We started from a 90-residue minibinder with a small beta sheet that lay against its target, a PIN-like domain-containing protein from Pseudomonadota.

The target sequence: MKHYLIDYENIQPNDFNRLNPNQCQIWLFVGKNQTTLPISFSEAQAQFGKAFHLIQVPKSGKNALDFILSSEMGRIIENNPNDEFLIVSKDAGFDVLIEYYQQQVKSIQRVGHANNIQLDNTKHKKRLSIIDMLSLALLPKVKQSYHKMPEHCLPKSQKSLMNFILSILKNELKDYDDEYKQYICQKLANQFI

The starting design: MSEKGLILIIAVLKNKKTGDLLFEPILVIGDRFPEEPAKKIAEKVAKENPDYEVPQLFQYDPEEEEVYVYDPAKKKLNIYSKEEYLKKVR

Computed backbone of the complex, before any changes:
């Protein structure tokens, strides 16, 4: 098992798509003021499950994240003495910890980049996990537009209803691929009845 | 150990000039229900999107079948059952 301890204040991976969930544990350390993460991390949480750990530093301060990461690393090593450990940070101050643990663990190192973690796929597609929520959020706009139409212009088939919904949501759905657009419009059409 | 969860929400942003709506999925650090004031999240999103009004925030919890709607004008979080929400938008 390989443990990735990520100093998110220093290195911000865009995704974890190079990592195998069966062979890796992710320990993501975020600052007190971090309120959001990239939407791709919802997929990482789904794929990794209990192997995805999010630890938010309880207070702001110089080196506050470094102290929490270092403390948690000691616990992770104690609980997993035969595993491998990787600190993801450009902060060479962590090399003190590498030297302290180097003779006590199978493997410990620091890397100053996310190249072996992320694919950085710029064609990131919205995930199925958000379709139900997004469909419910879009429903008022679709219903409002439907009720503004004259009765003789209303769509009278499932196919024409889906085409109407797609036209209403052209701008809102522009960043989704055609498959996801179809799923969203189908969910919305099903809510009309 | 004090691990945090992730909560998926939708920010509904209205363009100040055109009135066009943008529906942006946002991943928020927190537990099952929003623990931080929805107002704080909405204000941060507004600061990051200056061409847009302070957003409405939307969350759906499929396990509880509850819809959470933050109203930026009233600065209030409203909670509906899924059934109540669907009736409200009809």
């Amino acid at each position: 098992m390989k443990h990735y301890l990520i100093d998110y204040e220093n290195i911000q991976p865009n995704d974890f798509n190079r990592l195998n969930p069966n062979q890796c544990q992710i320990w993501l350390f975020v600052g007190k003021n971090q309120t959001t993460l990239p939407i791709s991390f919802s997929e990482a949480q789904a794929q990794f499950g209990k192997a995805f750990h999010l630890i938010q530093v309880p207070k702001s301060g110089k080196n506050a994240l470094d102290f929490i990461l270092s403390s948690e690393m000691g616990r992770i090593i104690e609980n997993n003495p035969n595993d491998e450990f990787l600190i993801v940070s450009k902060d060479a101050g962590f090399d003190v910890l590498i030297e302290y643990y180097q003779q006590q663990v199978k493997s410990i190192q620091r890397v100053g980049h996310a190249n072996n973690i992320q694919l950085d796929n710029t064609k990131h597609k919205k995930r199925l996990s958000i379709i139900d929520m997004l469909s419910l959020a879009l429903l008022p706009k679709v219903k409002q537009s439907y009720h503004k139409m004259p009765e003789h212009c209303l769509p009278k088939s499932q196919k024409s209803l889906m085409n109407f919904i797609l036209s209403i949501l052209k701008n809102e759905l522009k960043d989704y691929d055609d498959e996801y657009k179809q799923y969203i419009c189908q969910k919305l059409a099903n809510q009309f009845i | 150990m004090s691990e945090k969860g992730l909560i998926l929400i939708i920010a509904v942003l209205k363009n100040k000039k055109t009135g066009d709506l943008l529906f942006e999925p946002i991943l928020v650090i927190g537990d099952r229900f929003p623990e931080e004031p929805a107002k704080k999240i909405a204000e941060k999103v507004a600061k990051e999107n200056p061409d847009y009004e302070v957003p409405q925030l939307f969350q759906y919890d499929p396990e509880e079948e509850e819809v959470y709607v933050y109203d930026p004008a009233k600065k209030k979080l409203n909670i509906y059952s899924k059934e109540e929400y669907l009736k409200k938008v009809r």

Nothing was measured in a lab: the structures were predicted, and every effect was judged by computation.

The binder's second strand ran along a target loop, where L27 and I29 made backbone hydrogen bonds with target L37 and T35. Nearby, binder K4 paired its backbone with target L54, and binder L6 rested on target Q45, F52 and L54. In a second patch, binder L8, I10, F23, F58, Y60 and Y85 covered the target's helical stretch from I130 to L138. Each mutant was built on the best design so far, the incumbent, and compared with it.

L21T+F23Y+R90S probably left the binder holding the target more tightly, according to the prediction. Where L21 had only grazed target E172, T21 formed a hydrogen bond with it. Y23 kept the old ring's packing on target A137, L138 and E172, while S90 gave up a backbone hydrogen bond to target H147. The new bond may have helped, but no replacement was tested alone. All three were carried forward.

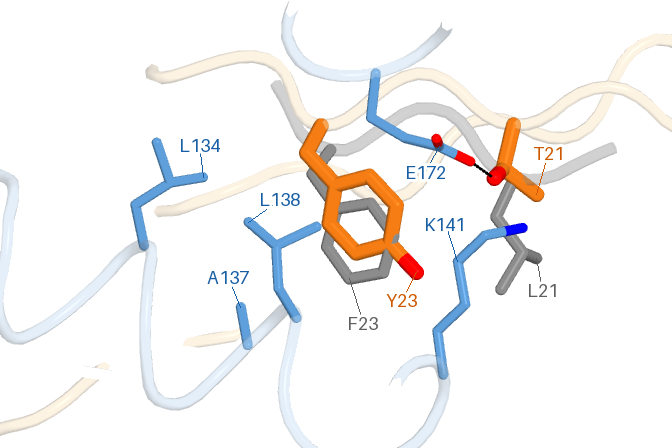
Binder F23Y and L21T beside target A137, L138, K141 and E172, with old side chains gray, new ones orange and target residues blue. Here and below, any dashes link polar atoms that lie close in one sampled model; only those that persist from model to model count as bonds in the text.

G5D+I29T+K82Q was a predicted loss for binding. On the second strand, T29 kept the backbone bond to target T35 and added a hydrogen bond to target Q56, but came off target Q34. D5 brought a charge close to target L54, and position 82 made no lasting contact. Polar groups may have been unwelcome around that leucine.

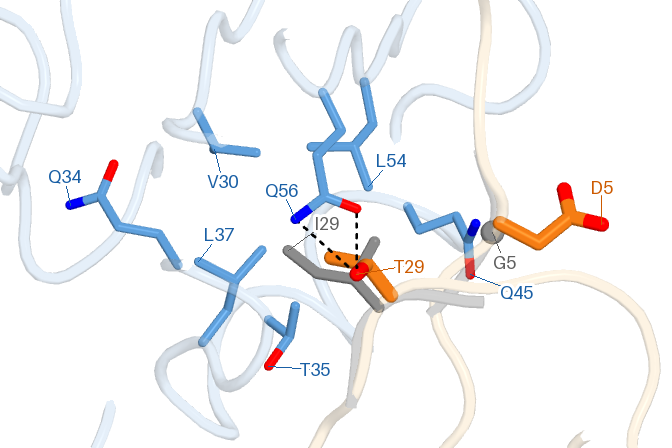
Binder I29T and G5D among target Q34, T35, Q45, L54 and Q56.

I9V+Y23F+P25V was tried next, and binding dropped, per the model. F23 still met target L138 and E172 but no longer packed against target A137. V25 kept the proline's partners, and position 9 stayed marginal. The lost ring contact may have mattered, as may the removal of proline's backbone constraint.

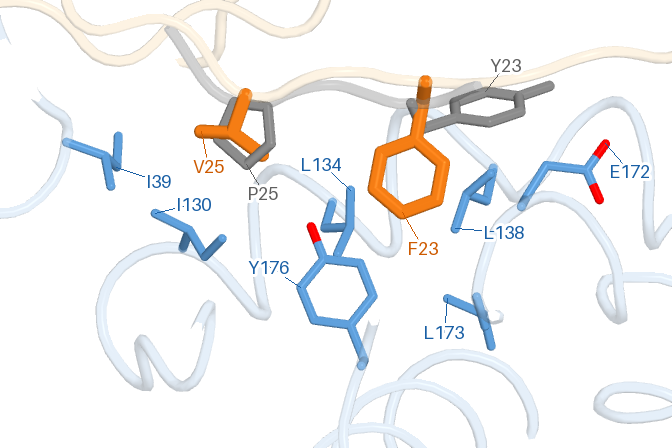
Binder Y23F and P25V with target I39, I130, L138 and E172.

Carrying T21L+F58I+L86K, the binder was predicted to bind worse than the incumbent. On the third strand, F58 had spanned target M133, L136 and A137, whereas isoleucine reached only the alanine. L21 could not keep the hydrogen bond to target E172. A new backbone bond from K86 to target K143 apparently did not make up for these losses.

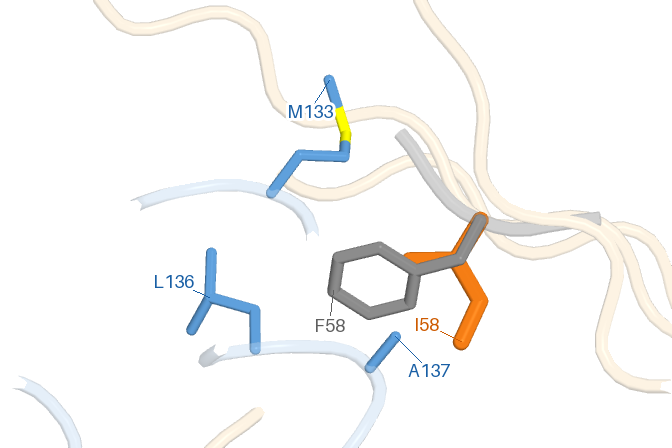
Binder F58I against target M133, L136 and A137.

The computed verdict on L6F+Y23L+P25V was reduced binding. The larger F6, on the first strand, added target L37 and F41 to its neighbours, but L23 lost target A137, and binder L8 slipped off target I130. Extra packing in one patch perhaps failed to offset thinner packing in the other. P25V, again in a losing mutant, also remained a suspect.

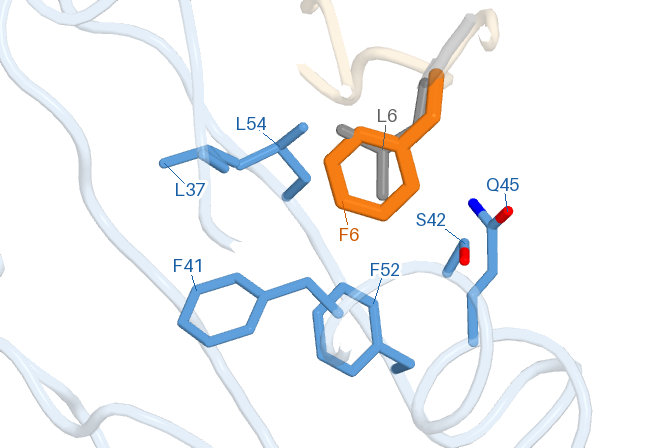
Binder L6F among target L37, F41, Q45, F52 and L54.

In silico, the affinity of L6M+L8H+I29V was about on par with the incumbent's. M6 reached the same residues that phenylalanine had. H8 traded packing on target I39 and M133 for a hydrogen bond to target S42, and V29 preserved the backbone pairing with target T35. These positions seemed to allow some variation, though gains and losses could have cancelled. The incumbent stayed.

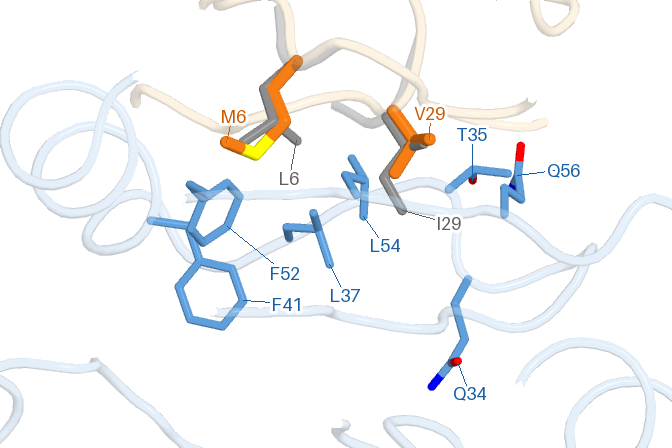
Binder I29V and L6M with target T35, L37, F41, F52 and L54.

By the model's estimate, I10L+Y60N+Y85H probably left the binder holding less tightly. L10 lost target A137, and N60 lost target M133. In the binder's second helix, Y85 had hydrogen-bonded to the backbone of target L136 and leaned on target P140; the shorter histidine hardly reached either. Poorer coverage of the helical patch was a plausible cause.

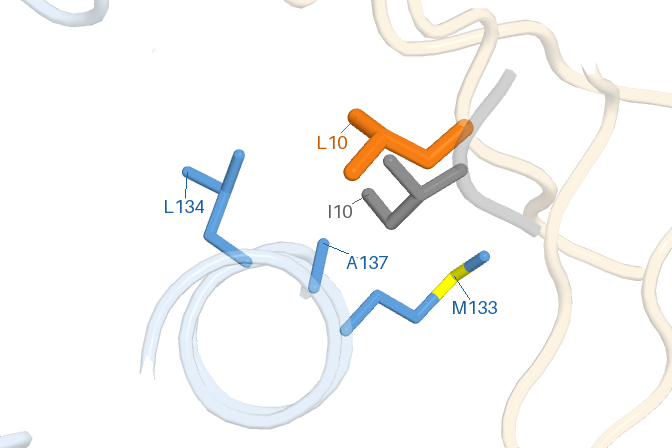
Binder I10L facing target M133, L134 and A137.

S2V+T21H+I29Y was a large predicted loss for binding. Y29 lay on target L54 and Q56 but left the target loop, losing the backbone bond to target T35. The pairing of binder K4 with target L54 also went, as did the hydrogen bonds from binder positions 3 and 21. Since valine had been tolerated at 29, the ring may have been too bulky to let the backbones meet.

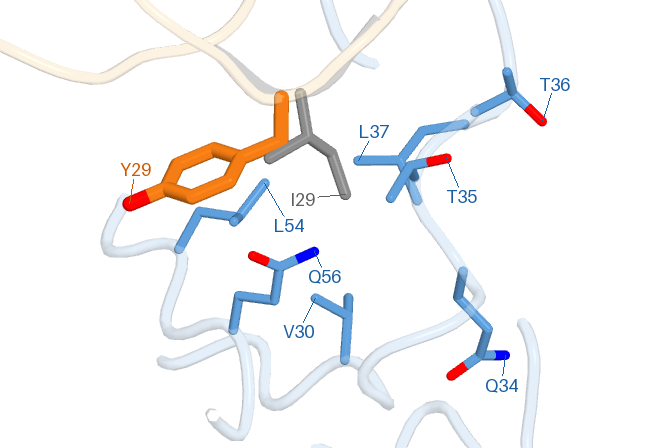
Binder I29Y near target Q34, T35, L37, L54 and Q56.

When Y23S+K44I+F58A was tried, binding dropped sharply, per the model. The binder could no longer be placed reliably, so there were no new contacts to read. The replacements had removed two rings that packed around target A137, plus the first-helix lysine that hydrogen-bonded to target T35. Presumably that was too much to lose at once.

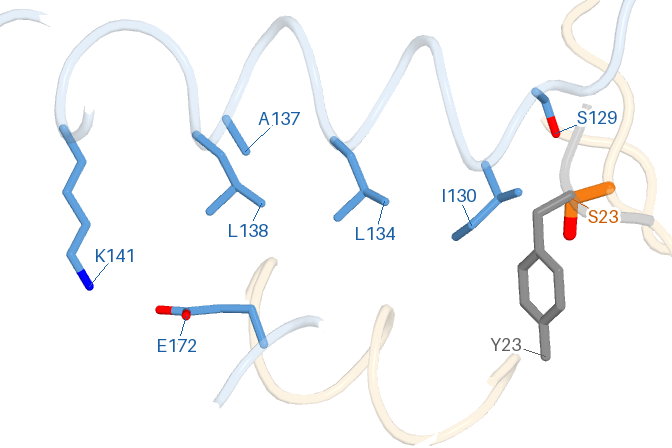
Binder Y23S shown with target L134, A137, L138 and E172.

With E3I+T21M+I26M, the binder was expected to bind much like the incumbent, which kept its place. I3, in the opening loop, lost the hydrogen bond to target H53, M21 lost the one to target E172, and M26 only brushed target T36. Neither hydrogen bond therefore looked essential, a reason for caution about crediting the earlier gain to T21.

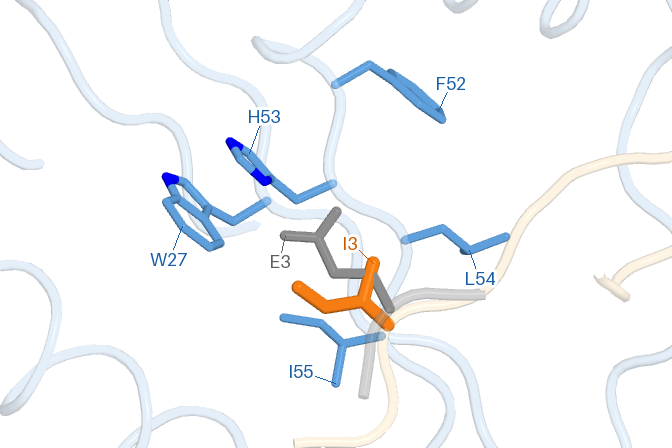
Binder E3I beside target H53, L54 and I55.

The model's verdict on D31N+V69I+K88L was improved binding. These positions lay in a loop, the fourth strand and the second helix, and none touched the target consistently, before or after. The contacts did not explain the gain. This mutant became the incumbent.

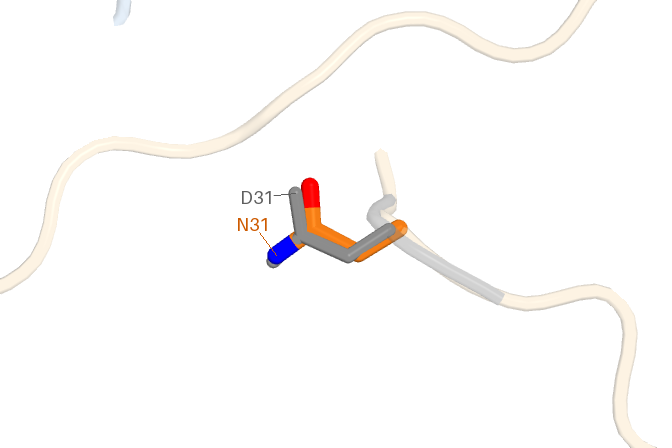
Binder D31N, with no target residue close enough to be drawn.

In silico, the affinity of I10A+R32E+Q59R declined relative to the incumbent's. On the first strand, I10 had touched target M133, L134 and A137, and alanine retained only the methionine. Neither E32 nor R59 had a steady partner on the target. The cost could have come from the lost packing or from the altered charges.

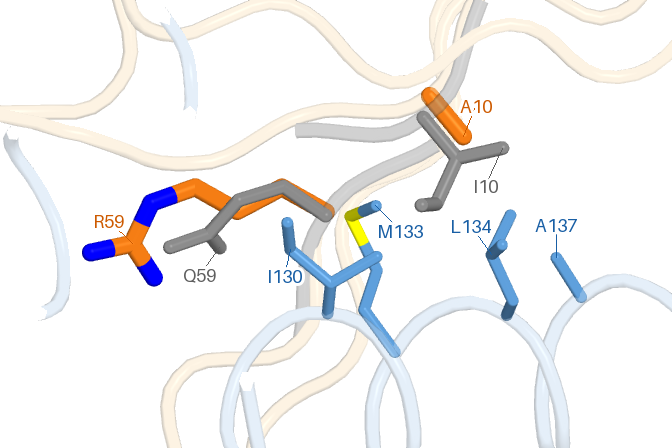
Binder I10A and Q59R near target I130, M133, L134 and A137.

L6R+L27E+S90A probably loosened the binder's hold, as modelled. R6 abandoned the largely hydrophobic site around target F41, F52 and L54. E27 formed a salt bridge with target K126, but lost the leucine's packing and its backbone bond to target L37. The whole binder shifted, and its K4 came unpaired from target L54. Position 90 stayed peripheral, so the charges replacing the two leucines were the likelier cause.

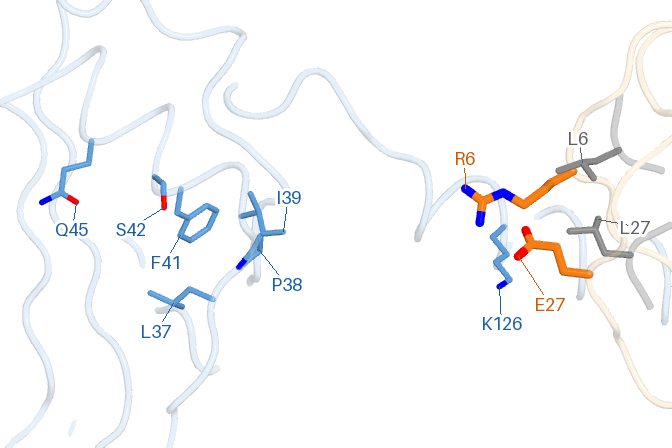
Binder L27E and L6R with target L37, I39, F41, Q45 and K126.

E3S+I10L+F58M was computed to be a large loss for binding. S3 hydrogen-bonded to the backbone of target L54 instead of to target H53. L10 again missed target A137, M58 missed target M133, and binder Y85 lifted off target P140. A flexible chain may have been a poor substitute for the ring at 58, although these modest changes did not fully account for so large a drop.

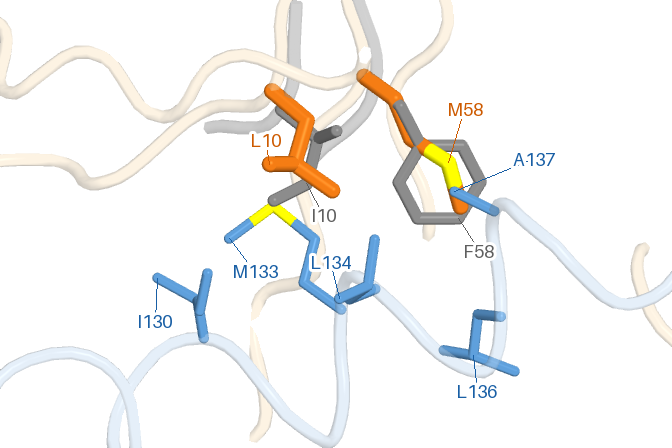
Binder I10L and F58M against target M133, L134, L136 and A137.

Then I10A+P55L+E66K was tried, and binding rose, per the model. A10 again touched only target M133, but this time binder L8 gained target S129 and binder P25 gained target L134. L55 and K66, on the third and fourth strands, made no persistent target contact. The sheet may have settled a little differently. Because I10A had also appeared in a losing mutant, its companions apparently decided the outcome. All three replacements were kept.

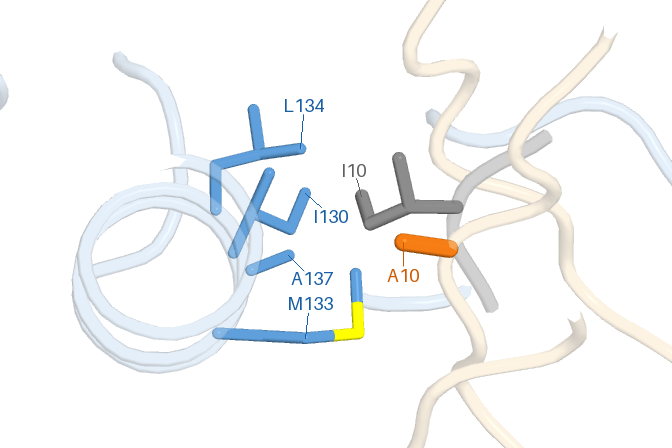
Binder I10A facing target I130, M133, L134 and A137.

Carrying T21R+Y60D+S90N, the binder was predicted to bind far worse than the incumbent. Positions 21 and 90 only skimmed the target, before and after. On the third strand, Y60 had rested on target L136; D60 lay against both that residue and target M133, while binder P25 lost target L134. A carboxylate against hydrophobic side chains may have cost more than was recovered elsewhere, including by a new backbone bond from binder Y23 to target Y176.

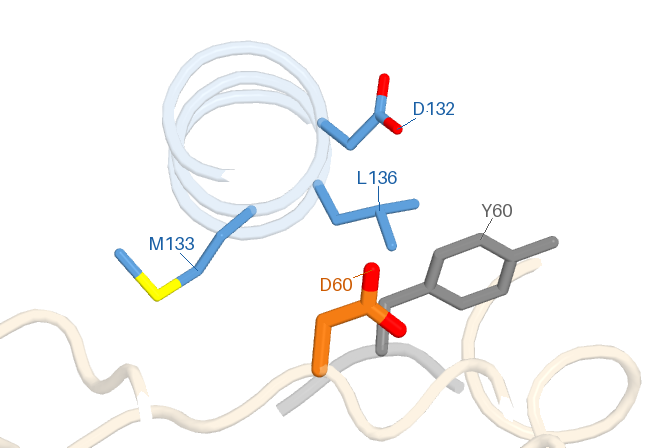
Binder Y60D beside target D132, M133 and L136.

The best design overall thus combined L21T+F23Y+R90S, D31N+V69I+K88L and I10A+P55L+E66K. It was predicted to bind far better than the starting design, and its interface was modelled with confidence.

The final sequence: MSEKGLILIAAVLKNKKTGDTLYEPILVIGNRFPEEPAKKIAEKVAKENPDYEVLQLFQYDPEEEKVYIYDPAKKKLNIYSKEEYLKLVS

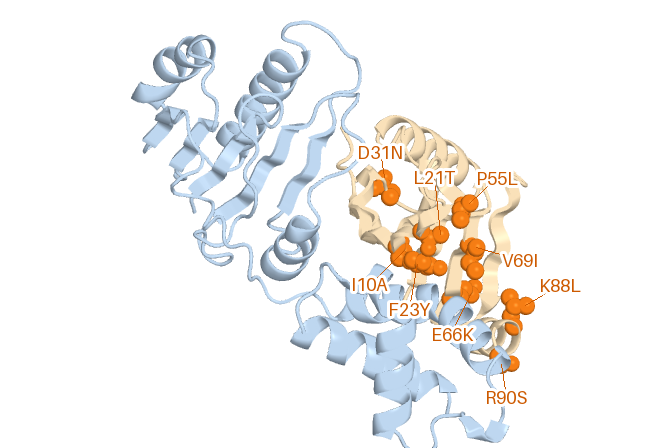
The whole final complex, with the target pale blue, the binder pale orange and side chains that differ from the start as orange spheres.

So what did this target want? Replacements always came in groups, and several that were kept had no steady target contact, so lessons about single positions remain inferences.

At the target's loop and strand, the predictions favored intact backbone pairing through binder K4, L27 and I29, supported by aliphatic side chains: leucine at 27, leucine or methionine at 6, and isoleucine or valine at 29. Mutants with charges at 6 and 27, or with threonine or tyrosine at 29, fared worse.

On the target's helical patch, the predictions favored aromatic cover from binder Y23, F58, Y60 and Y85, with P25 alongside and Y85 hydrogen-bonded to the backbone of target L136. Every mutant that replaced one of these lost ground. Binder position 10 could be as small as alanine in suitable company, while leucine there appeared only in losing mutants. The hydrogen bonds from binder positions 3 and 21 seemed dispensable. Above all, the predictions favored designs that avoided shrinking those rings, crowding the paired backbones or setting a charge against the target's hydrophobic surface.